# An antibody Fv against arsenate reductase, side chain by side chain

The most distinctive residue at this site on arsenate reductase (glutaredoxin) is a methionine, a greasy side chain on a helix flanked by arginines. Every structure and binding outcome here is a prediction, with no experimental measurement behind it.

Target: MKKIYHLGSCSTCKRILKELEPLDGVALQEIKTEPITADQLEAMKNRAGSYENLFSRRAMLFRQKELHKKKLTENDYKNLILEHYTFLKRPVILLEDKIFIGNSKKVVNAAKGILHS

Starting Fv: VH: EVQLVQSGAEVKKPGASVKVSCKASGYTITDYLTHWVRQAPGQGLEWIGGIDPYGGYTKYRQKFQGRVTMTADTSTSTVYMELSSLRSEDTAVYYCARYGGIYEGDGEYYAIGVWGQGTLVTVSS VL: DVQVTQSPSSLSASVGDRVTITCRSSQSLYDDVVGNLLSWYLHKPGKAPQLLIYEASNRASGVPDRFSGSGSGTDFTLTISSLQPEDFATYYCMQLLYYPLTFGQGTKVEIK

Backbone model:
């Protein structure tokens, strides 16, 4: 299974998707208009090792909800990601049993290498 | 072109309510937080609160809690702020503003960068 | 609430002068995920505030390069390298790391 979870309004995601072209055989899901399901998130978590590894502390609501003041559990991370699309780190790139999370050059280059090898 | 256009000036008596509109164009309001800031005559800028139009989450400055309500209508791309139990010290220019941005390279922009033109609310007997 | 205090409250300067405005926060505005969440605004009567600097040191789009921001943690500076006649305004710093969001009291810059 080859799949990318992304946000269409995010210029960083758009740039990354273009850099990863060609995307033949890769499913795309825009996470604002097609919200991720609990099953989809669990599949990501099983590859990432934790919901925390998928959770974005860069989300504007992280500060506005004052989550920085709390000790968040795995269940908290799961529920927050399902509650609001901005709490999922993006993009999330699934290539078979491998996962690549976020926008760093190192992560994107690793995904690109495996996708086109 | 990204733009926030607010409703016109209002004159109110003490104890009344005011509802200010903020119509967005050139972007989708559910992609950003919207904040409200005011400036009373001779005073600095004061944050009132903010709303996430996607889920309707709101956060208000404590002094306004119980008197302010922020709402969004995504079908008209409009955010509203209603302030009740008006007092003379509520006389101010009220601004709506967009928090965050979409830019070439990265859409994560931790600042309030797009502002409405302001709405003067005058509270007098 | 996080208090941000500007200095000076007002100043007069001539065209071409270097102007420095400082902003001090009652607690650190640094976070290891989002950096220093301190912004600078220019505000003229009858106009909306204009973003100059975000995240302490980044110039907003369309802002002339004579404007620069520096500092971290609790101490921040806005510098105007060569003051122009259109720079007459009140300048505000704003912290965005903690709620409620708070502004400095403002610095009025008058052209001599």
């Amino acid at each position: 299974m080859k799949k990318i979870y992304h946000l269409g309004s995010c210029s960083t995601c758009k740039r990354i998707l273009k850099e990863l072209e060609p995307l033949d055989g890769v499913a795309l899901q825009e996470i604002k208009t097609e919200p991720i399901t609990a099953d989809q998130l669990e599949a990501m978590k099983n590859r990432a090792g934790s919901y925390e590894n998928l959770f974005s502390r860069r989300a504007m609501l992280f500060r506005q909800k004052e989550l920085h003041k709390k000790k968040l559990t795995e269940n908290d991370y799961k529920n927050l990601i399902l509650e609001h699309y901005t709490f999922l780190k993006r993009p999330v790139i699934l290539l078979e049993d491998k996962i690549f999370i976020g926008n760093s050059k190192k992560v994107v280059n690793a995904a690109k290498g495996i996708l086109h090898s | 072109e990204v733009q926030l256009v607010q409703s016109g000036a209002e004159v109110k008596k003490p104890g009344a309510s005011v509802k200010v509109s903020c119509k967005a164009s050139g972007y989708t309001i559910t992609d950003y937080l919207t904040h409200w800031v005011r400036q009373a005559p001779g005073q600095g800028l004061e944050w009132i609160g903010g709303i996430d139009p996607y889920g309707g989450y709101t956060k208000y400055r404590q002094k306004f809690q119980g008197r302010v309500t922020m709402t969004a209508d995504t079908s008209t791309s409009t955010v509203y702020m209603e302030l009740s139990s008006l007092r003379s010290e509520d006389t101010a220019v009220y601004y709506c503003a967009r928090y965050g941005g979409i830019y070439e390279g990265d859409g994560e922009y931790y600042a309030i960068g797009v502002w409405g033109q302001g709405t003067l609310v005058t509270v007098s007997s | 609430d996080v208090q941000v205090t500007q200095s000076p409250s007002s100043l007069s300067a001539s065209v071409g002068d270097r102007v420095t405005i400082t902003c001090r926060s009652s607690q650190s505005l640094y976070d290891d995920v989002v950096g220093n969440l301190l912004s600078w605004y220019l505000h003229k009567p009858g106009k909306a505030p204009q973003l100059l600097i975000y995240e302490a040191s980044n110039r907003a789009s369309g802002v002339p390069d004579r404007f620069s921001g520096s500092g971290s943690g609790t101490d921040f500076t806005l510098t105007i390298s060569s003051l122009q006649p259109e720079d007459f305004a009140t300048y505000y710093c704003m912290q965005l790391l903690y709620y409620p969001l708070t502004f400095g009291q403002g610095t009025k810059v008058e052209i001599k």

Binder residues are labelled HC (heavy chain) or LC (light chain), and unlabelled residues belong to the target. Numbering is sequential along each chain. Each trial modifies the template, meaning the best design so far, which stays in place unless a variant beats it.

## The CDRs around Lys32, Met60 and Arg63

Trial 1 is HC Asp31→Lys + HC Tyr99→Ile + HC Tyr110→Leu + LC Tyr99→Leu. The old residues respectively form a salt bridge with Lys32, cover Met60, hydrogen-bond to the Arg58 backbone, and lie against Arg63 and Gln64. After these substitutions, predicted affinity drops sharply. No reliable pose emerges, but putting a positive charge beside Lys32 and removing three aromatic rings could both hurt.

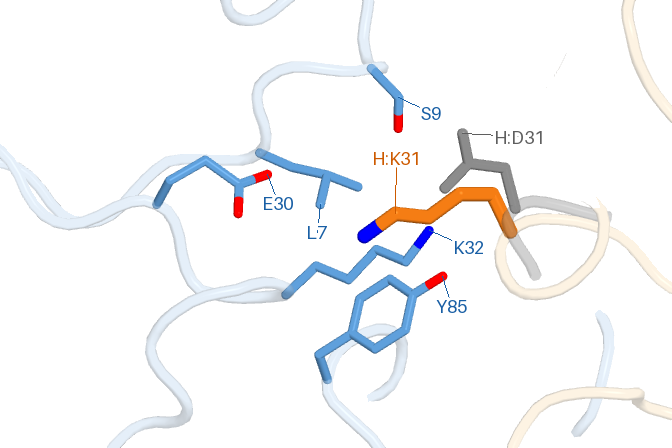
HC Asp31→Lys overlaid on the template's pose near Lys32, with the old side chain gray, the new one orange and target residues blue. These views use one predicted model apiece and draw its polar contacts as dashes; some don't hold up in repeat predictions, and the text doesn't count them.

Trial 2 is HC Gly107→Asn + LC Leu97→Phe. The glycine has no lasting contact, while the leucine rests on Arg63 and bonds to it through its backbone. This variant is predicted to bind less tightly than the template. The asparagine finds no partner, and the phenylalanine keeps the packing but loses the hydrogen bond. HC Asp106 also lets go of Thr12, so extra packing around Arg63 apparently cannot repay the polar losses.

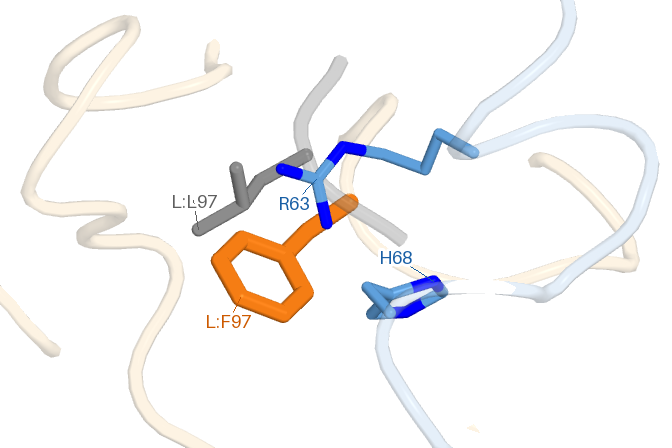
LC Leu97→Phe beside Arg63 and His68.

Trial 3, HC Asp31→Thr + LC Val33→Ile, changes Lys32's salt-bridge partner and a valine touching Arg57 and Arg58. The short version: worse binding is expected. Isoleucine reproduces the valine's contacts, threonine offers Lys32 only a hydrogen bond, and the Thr12 bond disappears again. Losing the charge pair is a plausible cost.

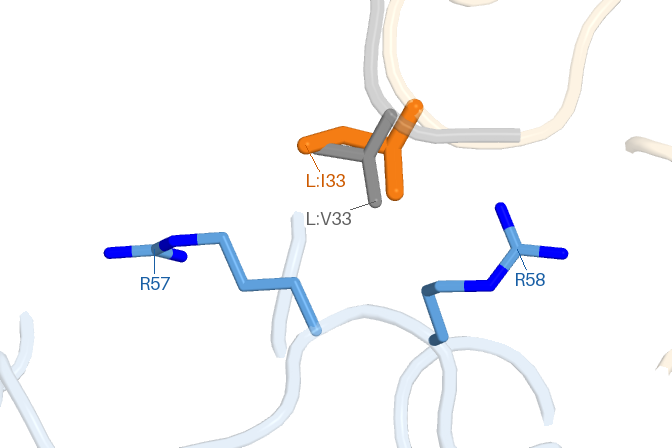
LC Val33→Ile beside Arg57 and Arg58.

Trial 4 evaluates HC Leu33→Phe + HC Gly50→Leu + HC Asp106→Tyr + LC Tyr99→Leu. In order, the originals cover Met60, graze Gln64, bond to Thr12, and contact Arg63 and Gln64. The result is modelled as a far looser binder. Its placement is uncertain, so crowding near Met60 and Gln64 is only a guess.

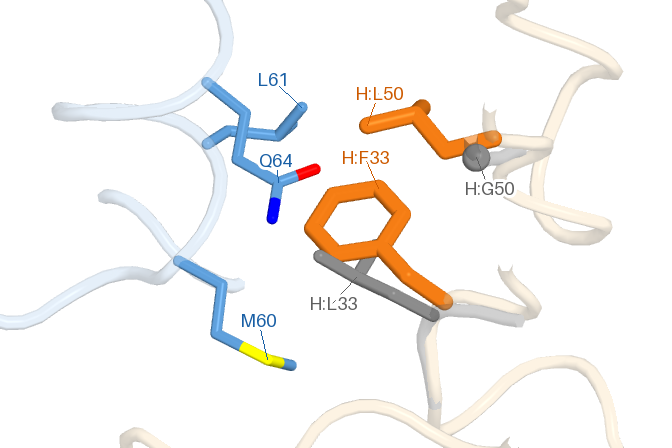
HC Leu33→Phe + HC Gly50→Leu near Met60, Leu61 and Gln64.

## CDR-H2 and the His84 patch

Trial 5 is HC Tyr54→Phe + HC Tyr110→Asp. The first ring sits against Lys32, His84 and Tyr85, and the second holds Arg58. When both are introduced, the computed complex is much weaker. The pose shifts, with the aspartate pairing with Arg63 and the phenylalanine settling on Glu83 and His84. HC Thr30 loses its hydrogen bonds and HC Leu33 leaves Met60, suggesting that new salt bridges are poor compensation for the original fit.

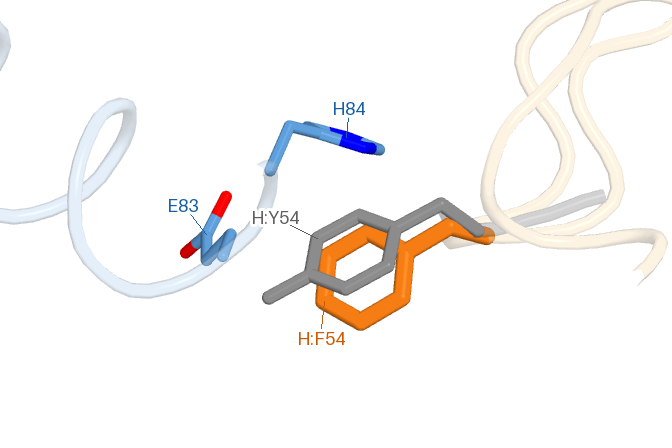
HC Tyr54→Phe near Glu83 and His84, with the old binder overlaid on the new pose.

Trial 6, HC Tyr54→Phe + HC Gly55→Ser, changes that same ring and a neighbouring glycine with no stable contact. After this pair, the binder shows a predicted gain in affinity and becomes the template. Phenylalanine retains Lys32, His84 and Tyr85, while serine brushes Leu61 and His84. The ring's hydroxyl looks dispensable, which points to HC Tyr110→Asp as the likelier problem in trial 5.

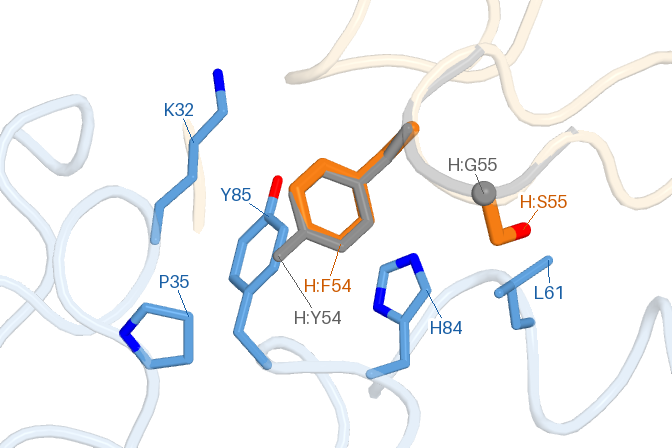
HC Tyr54→Phe + HC Gly55→Ser among Lys32, Leu61, His84 and Tyr85.

## The rim and the central helix

Trial 7 is HC Gly101→Tyr + LC Asp32→Ser, at CDR-H3 and CDR-L1 positions that make no consistent target contact. This variant is predicted to bind far less tightly than the template. It has no dependable pose, and the contacts do not explain the loss.

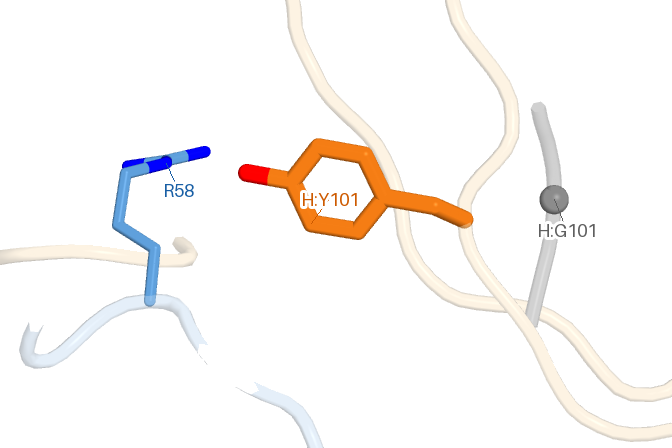
HC Gly101→Tyr overlaid on the template's pose beside Arg58.

Trial 8 is HC Asp31→Ala + HC Asp52→Leu + LC Leu97→Lys + LC Tyr99→Arg. The aspartates engage Lys32 and His84, and both LC residues lean on Arg63. In short, expect much worse binding. The geometry is unresolved, but removing acids and adding bases probably suits this positively charged surface badly.

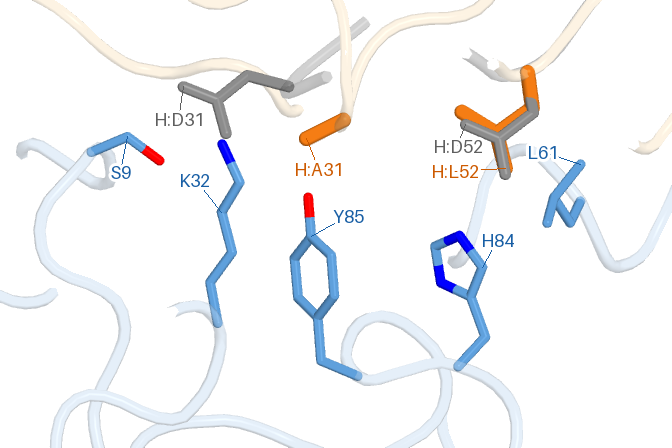
HC Asp31→Ala + HC Asp52→Leu overlaid on the template's pose near Lys32, Leu61 and His84.

Trial 9 evaluates HC Leu33→Gln + HC Tyr110→Leu, replacing partners of Met60 and Arg58 respectively. The result is a far looser binder in the prediction. Glutamine keeps Met60 and adds a hydrogen bond to Gln64, but leucine only skims Arg58 and Met60. The Arg58 backbone bond is gone, as is the bond from LC Leu97 to Arg63, and these losses may outweigh the gain.

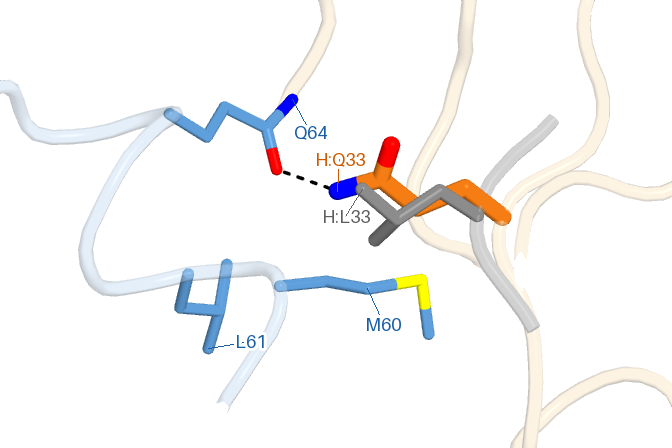
HC Leu33→Gln beside Met60, Leu61 and Gln64.

Trial 10, HC Phe54→Tyr + LC Asp32→Ser, restores the hydroxyl on the ring facing His84 and removes an acid with no steady partner. With both introduced, the modelled complex is much weaker. No trustworthy pose is available to explain why.

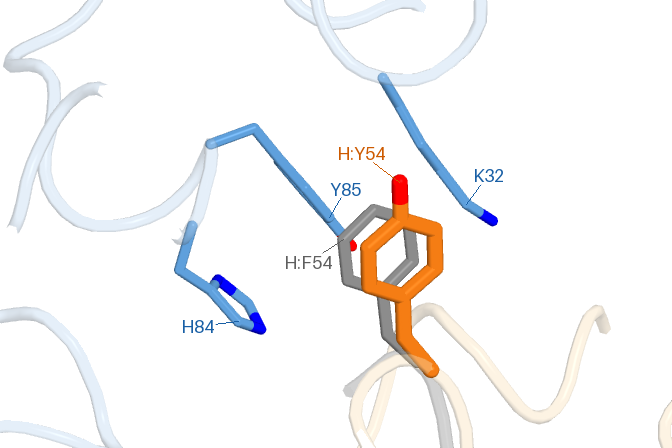
HC Phe54→Tyr overlaid on the template's pose near Lys32, His84 and Tyr85.

## CDR-H3 near Cys10

Trial 11 is HC Tyr103→Arg + HC Gly105→Ala + HC Tyr110→Glu + LC Tyr98→Phe. In the template these respectively touch Cys10, graze Thr12, hold Arg58, and brush Arg63 and His68. After the substitutions, predicted affinity falls. Arginine makes only glancing contacts, alanine meets Thr12, and phenylalanine reaches Lys69. Glutamate pairs with Arg63, which loses its salt bridge to LC Asp31. As in trial 5, an acid here seems to abandon Arg58 for an arginine that already had a partner.

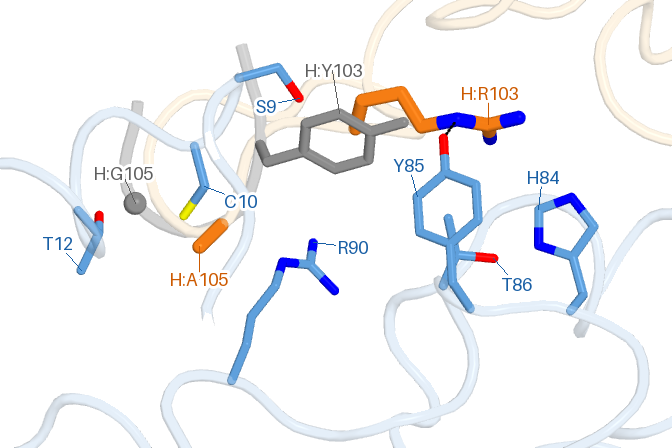
HC Tyr103→Arg + HC Gly105→Ala near Ser9, Cys10, Thr12 and Arg90.

## CDR-H1 and CDR-H2 around Gln64

Trial 12, HC Leu33→Gln + HC Phe54→Tyr, revisits the leucine on Met60 and the ring on Lys32, His84 and Tyr85. This variant is predicted to bind more tightly and becomes the template. Both positions keep their packing, and glutamine bonds to Gln64, this time with HC Tyr110 still holding Arg58. Glutamine plausibly fits because its methylenes can cover methionine while its amide reaches a polar neighbour, though its contribution is not isolated.

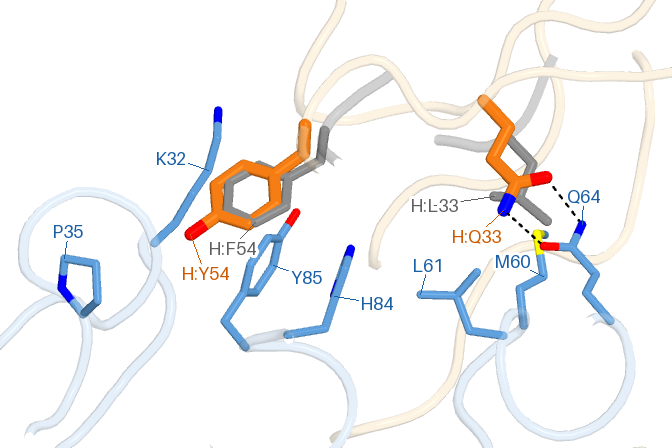
HC Leu33→Gln + HC Phe54→Tyr with Met60, Gln64, Lys32, His84 and Tyr85.

Trial 13, HC Gln33→Tyr + HC Asp52→Asn, alters the hydrogen-bond partners of Gln64 and His84. The short version: much worse predicted binding. There is no convincing pose to inspect, but together with trial 4 this suggests that HC position 33 has little room for a ring.

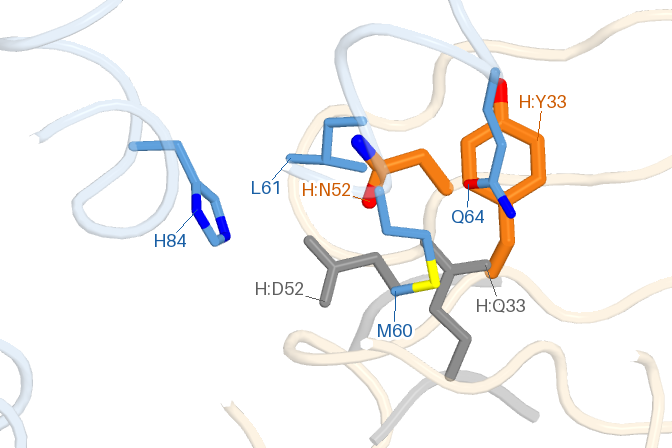
HC Gln33→Tyr + HC Asp52→Asn near Met60, Gln64 and His84.

## CDR-H3 and the Arg58 loop

Trial 14 evaluates HC Ile29→Leu + HC Gly101→Tyr + HC Tyr110→Leu + LC Asp32→Ser. Of these, only HC Tyr110 has steady contacts, with the Arg58 backbone and Met60. The result is computed to be a tighter binder and becomes the template.

In a shifted pose, HC Tyr101 takes over the Arg58 backbone bond while HC Leu110 covers Met60. HC Tyr103 settles against Cys10 and Ser11, and HC Glu108 bonds to Thr12. Three of these substitutions appeared in losing variants, so context evidently matters. Perhaps the new tyrosine can reach Arg58 only once the old one makes way.

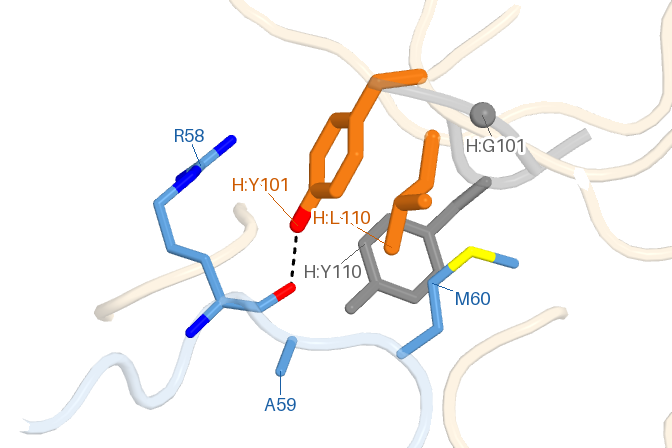
HC Tyr110→Leu + HC Gly101→Tyr beside Arg58, Ala59 and Met60.

## The whole interface

The trial 14 design is the best overall, predicted to bind far better than the start. It carries HC Ile29→Leu + HC Leu33→Gln + HC Gly55→Ser + HC Gly101→Tyr + HC Tyr110→Leu + LC Asp32→Ser.

Final Fv: VH: EVQLVQSGAEVKKPGASVKVSCKASGYTLTDYQTHWVRQAPGQGLEWIGGIDPYSGYTKYRQKFQGRVTMTADTSTSTVYMELSSLRSEDTAVYYCARYGYIYEGDGEYLAIGVWGQGTLVTVSS VL: DVQVTQSPSSLSASVGDRVTITCRSSQSLYDSVVGNLLSWYLHKPGKAPQLLIYEASNRASGVPDRFSGSGSGTDFTLTISSLQPEDFATYYCMQLLYYPLTFGQGTKVEIK

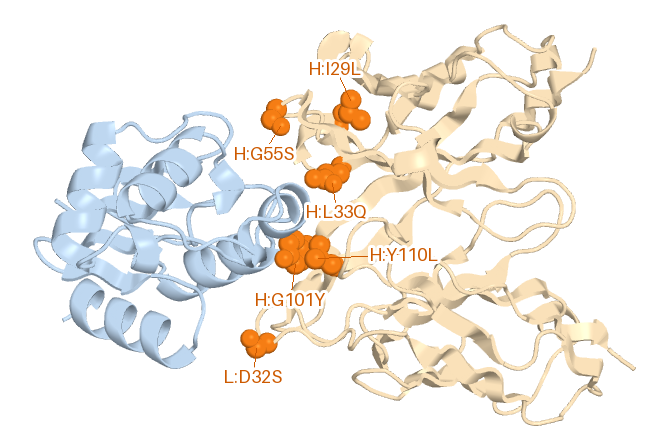
The final complex, with the target pale blue, the binder pale orange and side chains that differ from the start as orange spheres.

The predictions favor surrounding Met60 with HC Gln33, HC Tyr99 and HC Leu110, with the glutamine also bonding to Gln64. They favor a tyrosine on the Arg58 backbone, from either HC position 101 or 110, and an aromatic ring at HC position 54 against Lys32, His84 and Tyr85. The preferred designs keep their acids paired: HC Asp31 with Lys32, HC Asp52 with His84, and LC Asp31 with Arg63. They also keep LC Tyr99 against Arg63 and Gln64.

Because substitutions came in groups, the cautions are inferences. The predictions disfavor extra positive charge facing Lys32 or Arg63, rings at HC position 33, acids at HC position 110, and removing Arg58's tyrosine partner without supplying another.